# Nanobody mutations against a Microbacteriaceae thioredoxin family protein

Target, a thioredoxin family protein from Microbacteriaceae: MKIEVLHIDDCPNWEAAGVRVKEALAELGDVSTVVDFRLLSTPDEAARTPFAGSPTISVDGEDLFPSEGRTSDLACRIYFTPDGLAGLPTVQQLIEAIEHHEH

Starting nanobody binder, numbered sequentially along the chain: QVQLQESGGGLVQAGGSLRLSCAASGRISGNALLGWYRQAPGKERELVATIRSSGYARYADSVRGRFTIARDNAKNTVYLQMNSLNPEDTAVYYCNAADLPMGSDEVPEYWGQGTQVTVSS

Backbone model:
């Protein structure tokens, strides 16, 4: 399983997204999966990825939250969470999404 | 200070159609999430539809196939075409803009005053 955090410079949430992904993996008992960060600097770069706004969390090249749609626009991502709209998914959302991806 | 102004609500018979409009004024980023929520008496406000600047739209299950959301990015205006209305669609409909400007980690939300939609049987 390969996890990437796709991000752009001007959206500050990418580092916190990585922390939450690592917390979710730990809760799932996964000690071996590496989380990579991938900076996208141009719309052409974004268009070659499953990017849907920064940060996008991809698992094996697929957006972990695909209902949000892909975009090549270099912009920050808004997530629907149980606590309201936010710039990041919650750790619990990540746990559930990673589990669903594996099953 | 972003201001949202809804229009197009009213009374319609079951099976009818209405088209809501919402114009956003003030500073809002081009990547803002625009949408419609509704609240019926005695119920919590619920999502009806949202649309991203890319054109990607999300719908509540209860309206999928009957309602269509659209946006005009040049005018910062969002529309909701409501077809095949039934009395359960009766509610106050609110325009919403959720912004996450570059350089920010918070999502400020802006709300219109609401427009009443009443569907008679």
């Amino acid at each position: 399983m390969k996890i990437e955090v796709l991000h752009i410079d001007d959206c500050p949430n990418w580092e916190a997204a990585g922390v939450r992904v690592k917390e979710a993996l730990a809760e799932l008992g996964d000690v071996s999966t590496v989380v990579d960060f991938r900076l996208l600097s141009t719309p052409d770069e974004a268009a070659r990825t499953p990017f849907a706004g920064s940060p996008t969390i991809s698992v094996d090249g697929e957006d972990l939250f695909p209902s949000e749609g892909r975009t090549s626009d270099l912009a920050c991502r808004i997530y629907f969470t149980p606590d309201g709209l936010a710039g990041l998914p919650t750790v619990q959302q990540l746990i559930e999404a990673i589990e669903h991806h594996e099953h | 200070q972003v201001q949202l102004q809804e229009s197009g609500g009213g009374l319609v018979q079951a099976g009818g159609s209405l088209r809501l409009s919402c114009a956003a004024s003030g500073r809002i980023s081009g990547n803002a999430l625009l949408g419609w929520y509704r609240q019926a008496p005695g119920k919590e406000r619920e999502l009806v539809a949202t649309i991203r600047s890319s054109g990607y739209a999300r719908y509540a299950d209860s309206v999928r196939g009957r309602f269509t959301i659209a946006r005009d990015n040049a005018k910062n205006t969002v529309y909701l075409q409501m077809n095949s209305l039934n009395p359960e669609d009766t509610a106050v409909y609110y325009c919403n803009a959720a912004d996450l400007p570059m350089g920010s980690d918070e999502v400020p939300e802006y709300w219109g005053q609401g427009t009443q939609v009443t569907v008679s049987s």

All structures and binding outcomes below were computed, not measured.

## Round 1

Judged against the starting design, the first template, Arg52 to Ala with Met102 to Leu diminished predicted binding. In CDR2, Arg52 had formed a salt bridge with target Glu68 and a hydrogen bond to the target's Ile78 backbone, while CDR3 Met102 lay against target Asp10. The variant could not be placed reliably. Alanine can make neither of arginine's bonds, the likelier cause.

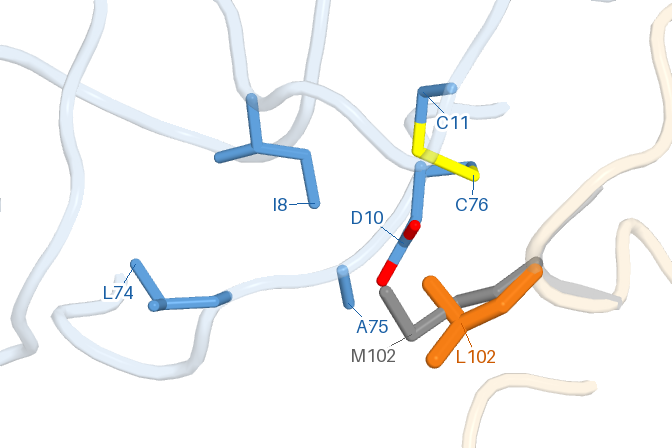
Met102 to Leu near target Asp10 and Cys76, with the old side chain gray, the new one orange and target residues blue. Throughout, dashed lines are the polar contacts of just the one model drawn; the text follows the consensus of the predictions, so the two can differ.

## Round 2

With Thr50 to Met and Arg58 to Val, predicted binding weakened. Both original CDR2 residues had rested against target Phe80, and the variant's position was uncertain. Although both replacements were hydrophobic, their shapes may have fitted the ring less well.

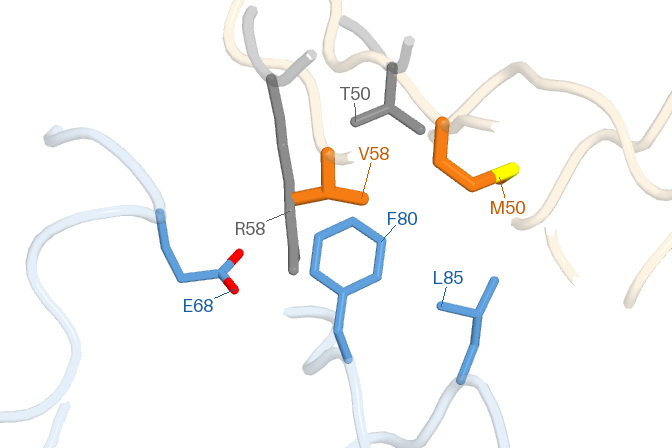
Thr50 to Met and Arg58 to Val near target Glu68, Phe80 and Leu85.

## Round 3

After Tyr56 to Gln and Arg58 to Trp, the binder was expected to bind much more loosely. CDR2 Tyr56 had covered target Glu68 and Gly69, and Arg58 had met target Phe80. No dependable complex emerged. Replacing a flexible, charged side chain with a rigid indole may have disturbed the fit, though neither mutation was isolated.

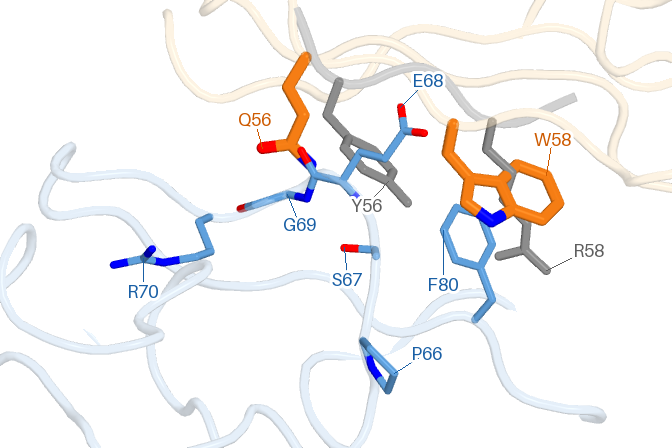
Tyr56 to Gln and Arg58 to Trp near target Glu68, Gly69 and Phe80.

## Round 4

Compared with the template, Asn31 to Trp with Ala98 to Phe greatly diminished predicted binding. CDR1 Asn31 had contacted target Ala75 and hydrogen-bonded to the target's Cys76 backbone, while CDR3 Ala98 only grazed target Ile78 and Leu85. The new arrangement was unresolved, but these large rings may have exceeded the available space.

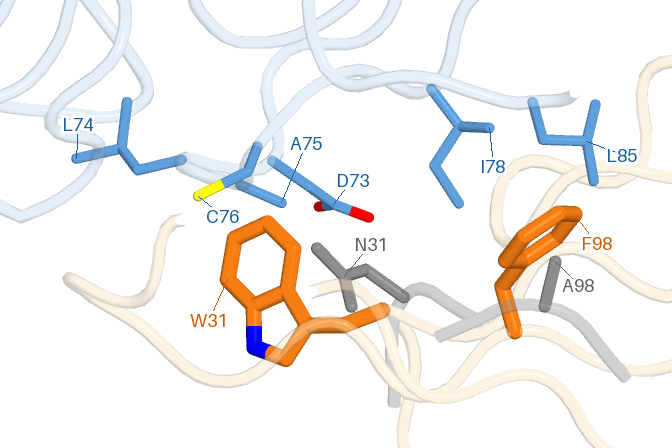
Asn31 to Trp and Ala98 to Phe, laid onto the template's pose, near target Ala75, Cys76, Ile78 and Leu85.

## Round 5

With Ser54 to Thr and Arg58 to Tyr, modelled binding weakened. CDR2 Ser54 had made no consistent target contact, whereas Arg58 lay on target Phe80. The variant's placement was unreliable. Valine, tryptophan and tyrosine at binder position 58 had now all accompanied losses, suggesting that arginine's reach or charge mattered.

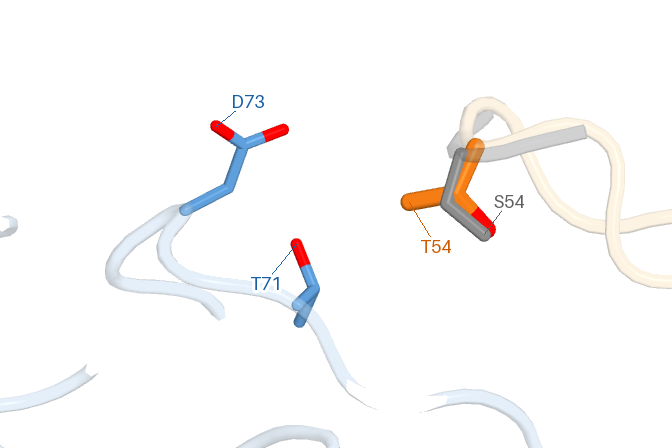
Ser54 to Thr near target Thr71 and Asp73.

## Round 6

After Arg52 to His and Ser104 to Leu, the binder was predicted to bind far more loosely. CDR3 Ser104 had only brushed target Asp10 and Pro12, and no clear binding mode remained. Histidine, shorter than arginine and mostly neutral, probably could not bridge target Glu68 and the Ile78 backbone.

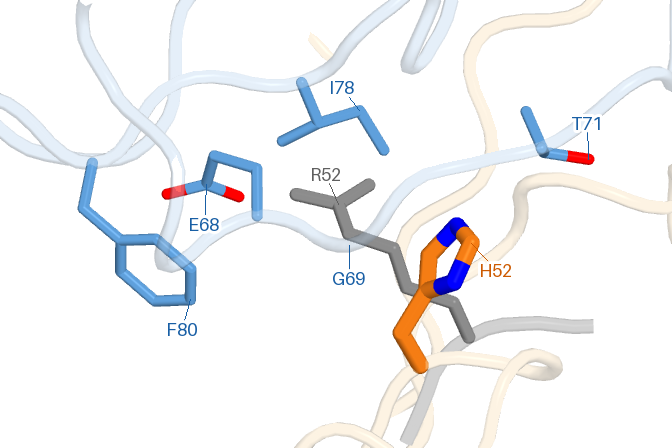
Arg52 to His near target Glu68, Ile78 and Phe80.

## Round 7

Judged against the template, Pro101 to Glu with Glu109 to Asp sharply reduced predicted binding. These CDR3 residues had made only marginal contact with target Cys76 and Leu85, respectively, and the variant was not docked convincingly. The contacts did not explain so large a loss, although removing proline may have loosened the loop.

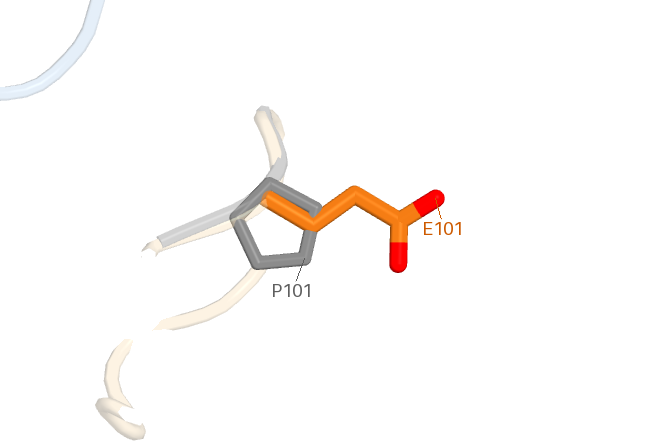
Pro101 to Glu, with no target residue close enough to be drawn.

## Round 8

With Thr50 to His and Asp105 to Asn, computed binding weakened. Thr50 had adjoined target Phe80, while CDR3 Asp105 skimmed target Pro12 and Asn13. The new contacts were uncertain. Histidine, like methionine earlier, may have been a poor substitute for threonine's compact, branched shape.

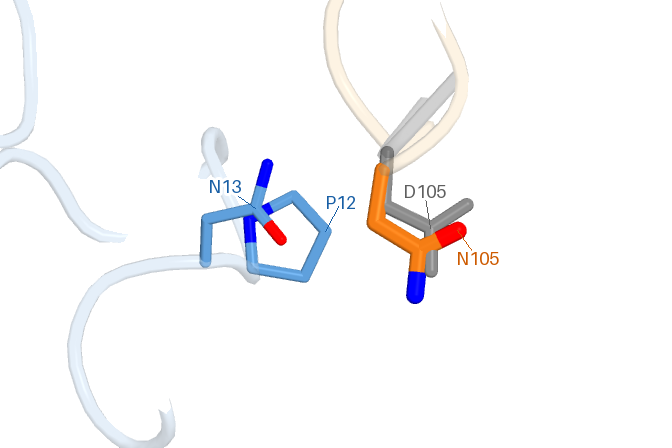
Asp105 to Asn near target Pro12 and Asn13.

## Round 9

After Tyr56 to Gly and Met102 to Leu, the binder was expected to bind more tightly, and this variant became the template. Gly56 kept only a faint contact with target Glu68, and Leu102 lay against target Asp10 as methionine had. The contacts alone did not explain the gain, though glycine may have let CDR2 settle more comfortably. Leu102 had also appeared in round 1, which pointed to the removal of Arg52 as the cause of that loss.

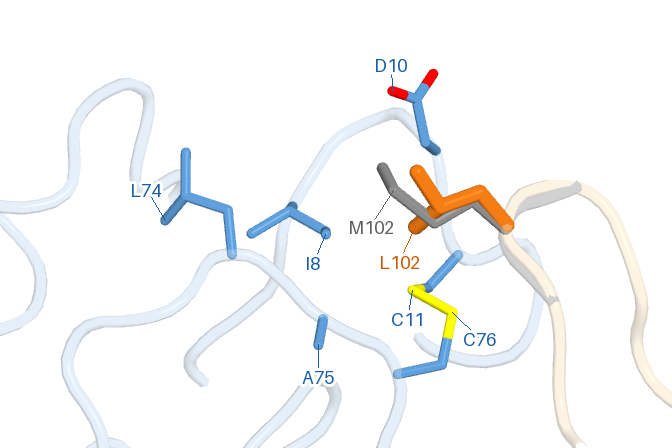
Met102 to Leu near target Ile8, Asp10 and Cys76.

## Round 10

Relative to the new template, Ser54 to Asp with Gly103 to Arg greatly diminished predicted binding. Ser54 had lightly touched target Arg70 and Thr71, and the backbone of CDR3 Gly103 had hydrogen-bonded to that of target Asp10. No reliable complex resulted. Glycine permits backbone angles that arginine disfavors, so this bond may have been disrupted.

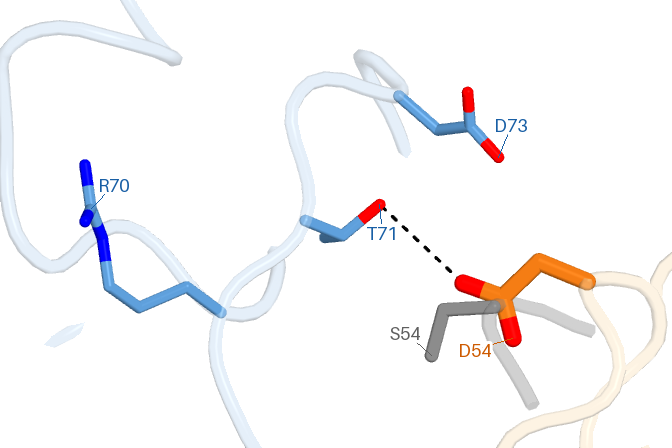
Ser54 to Asp near target Arg70, Thr71 and Asp73.

## Round 11

With Gly56 to Leu and Ser104 to Asp, predicted binding weakened greatly. Gly56 had grazed target Glu68, and Ser104 target Pro12 and Asn13; the variant's orientation was unclear. Tyrosine, glutamine and leucine at binder position 56 all occurred in designs that fared worse than the template, consistent with a preference for glycine.

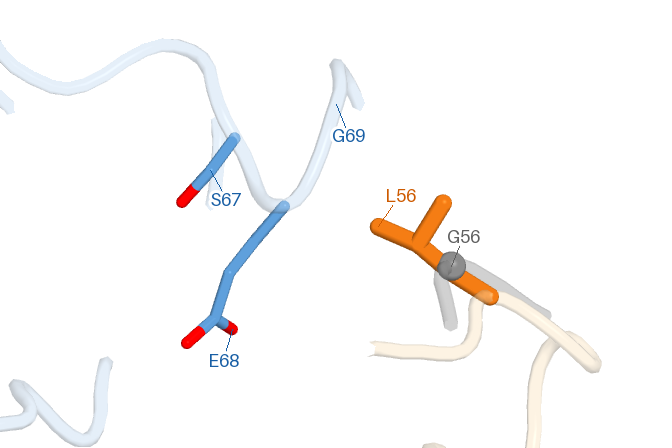
Gly56 to Leu near target Ser67, Glu68 and Gly69.

## Round 12

After Arg52 to Gln and Ser54 to Asn, the binder was modelled as binding much more loosely. Arg52 had still engaged target Glu68 and Ile78, while Ser54 was peripheral. The variant lacked a well-defined position. Glutamine can donate hydrogen bonds but cannot form a salt bridge, so polarity alone seemed insufficient.

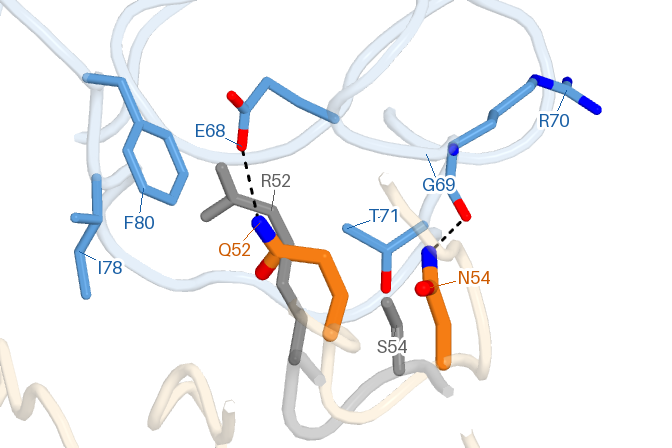
Arg52 to Gln and Ser54 to Asn near target Glu68, Thr71 and Ile78.

## Round 13

Judged against the template, Thr50 to Ser with Glu109 to Ser greatly diminished computed binding. Thr50 had sat against target Phe80, and Glu109 now lay against target Leu85. The variant could not be located with confidence. Both mutations removed carbon atoms and may have left gaps beside these hydrophobic residues.

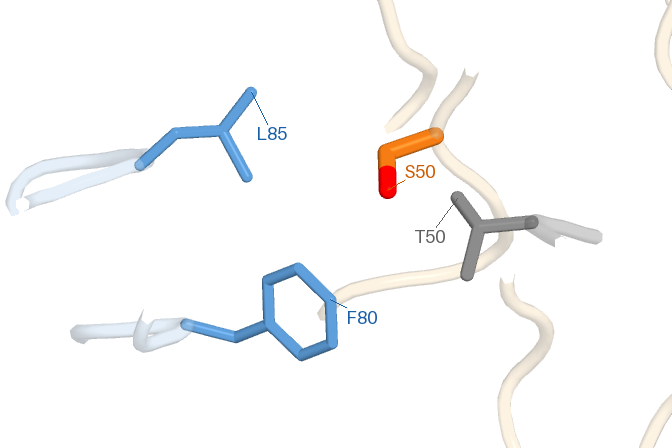
Thr50 to Ser near target Phe80 and Leu85.

## Round 14

With Arg52 to Asp and Ser54 to His, predicted binding weakened sharply. Ser54 had only skirted target Arg70 and Thr71, and no trustworthy arrangement emerged. Aspartate replaced the positive partner of target Glu68 with a negative charge, probably turning attraction into repulsion.

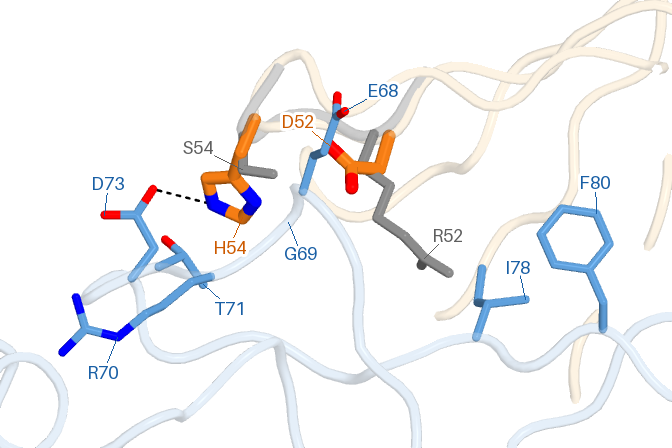
Arg52 to Asp and Ser54 to His near target Glu68, Thr71 and Ile78.

## Round 15

After Ser54 to Tyr and Ala98 to Gly, the binder was expected to bind far more loosely. Both original residues had touched the target only lightly, and the variant's placement was doubtful, so contacts offered little explanation. Since phenylalanine and glycine at binder position 98 both accompanied losses, alanine may have helped shape CDR3.

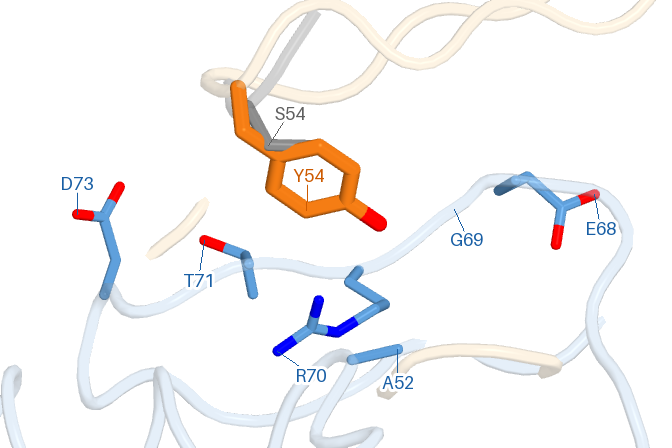
Ser54 to Tyr, laid onto the template's pose, near target Arg70, Thr71 and Asp73.

## Round 16

Compared with the template, Asn31 to His with Ser54 to His greatly improved predicted binding, and both mutations were kept. His31 lost asparagine's hydrogen bond to target Cys76, but retained the contact with target Ala75 and added target Asp73. His54 rested against target Thr71, which serine had only brushed. Medium-sized polar rings may have suited this partly polar loop, though their contributions were not separated. His54 had also appeared in round 14, again implicating the loss of Arg52 there.

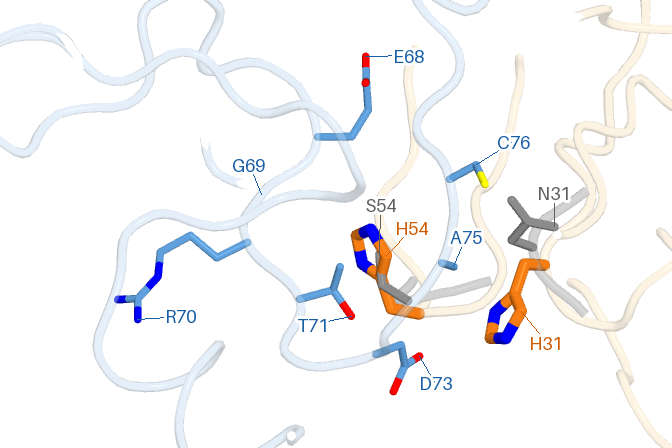
Asn31 to His and Ser54 to His near target Thr71, Asp73, Ala75 and Cys76.

## Final design and what the predictions favor

The best design combined His31, His54, Gly56 and Leu102. Its predicted binding was far better than that of the starting design, and its modelled interface was moderately confident.

Final sequence: QVQLQESGGGLVQAGGSLRLSCAASGRISGHALLGWYRQAPGKERELVATIRSHGGARYADSVRGRFTIARDNAKNTVYLQMNSLNPEDTAVYYCNAADLPLGSDEVPEYWGQGTQVTVSS

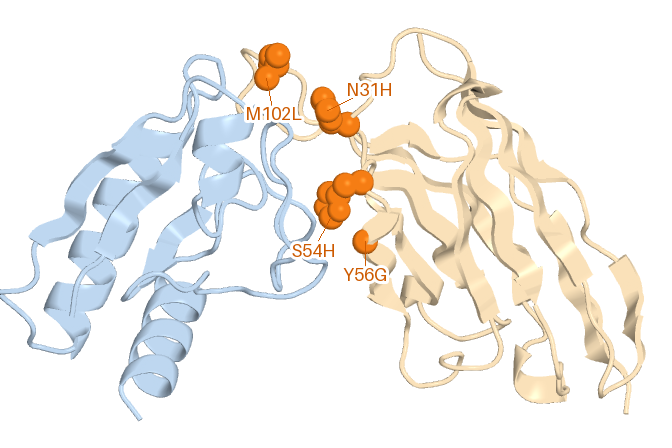
The final complex, with the target pale blue, the binder pale orange and side chains differing from the start as orange spheres.

The predictions favored arginine at binder position 52, linking target Glu68 to the Ile78 backbone. They also favored Arg58, which in the final model lay on target Phe80 and likewise formed a salt bridge with Glu68. Every variant replacing either arginine fared worse.

The target's hydrophobic patch of Ile78, Phe80 and Leu85 was covered by binder Leu33, Leu47, Leu100 and Val107, whose aliphatic side chains were never varied, together with compact Thr50 and long Glu109. Around it, the predictions favored histidines at binder positions 31 and 54 against the target's Thr71 to Ala75 stretch, glycine at 56, and Leu102 and Gly103 beside target Asp10.

Because mutations came in pairs, individual preferences remained inferences. On that basis, the predictions argued against removing either arginine, resizing Thr50 or Ala98, shortening Glu109, replacing Pro101, Gly103 or Ser104, and placing very large aromatic rings at binder positions 31 or 54.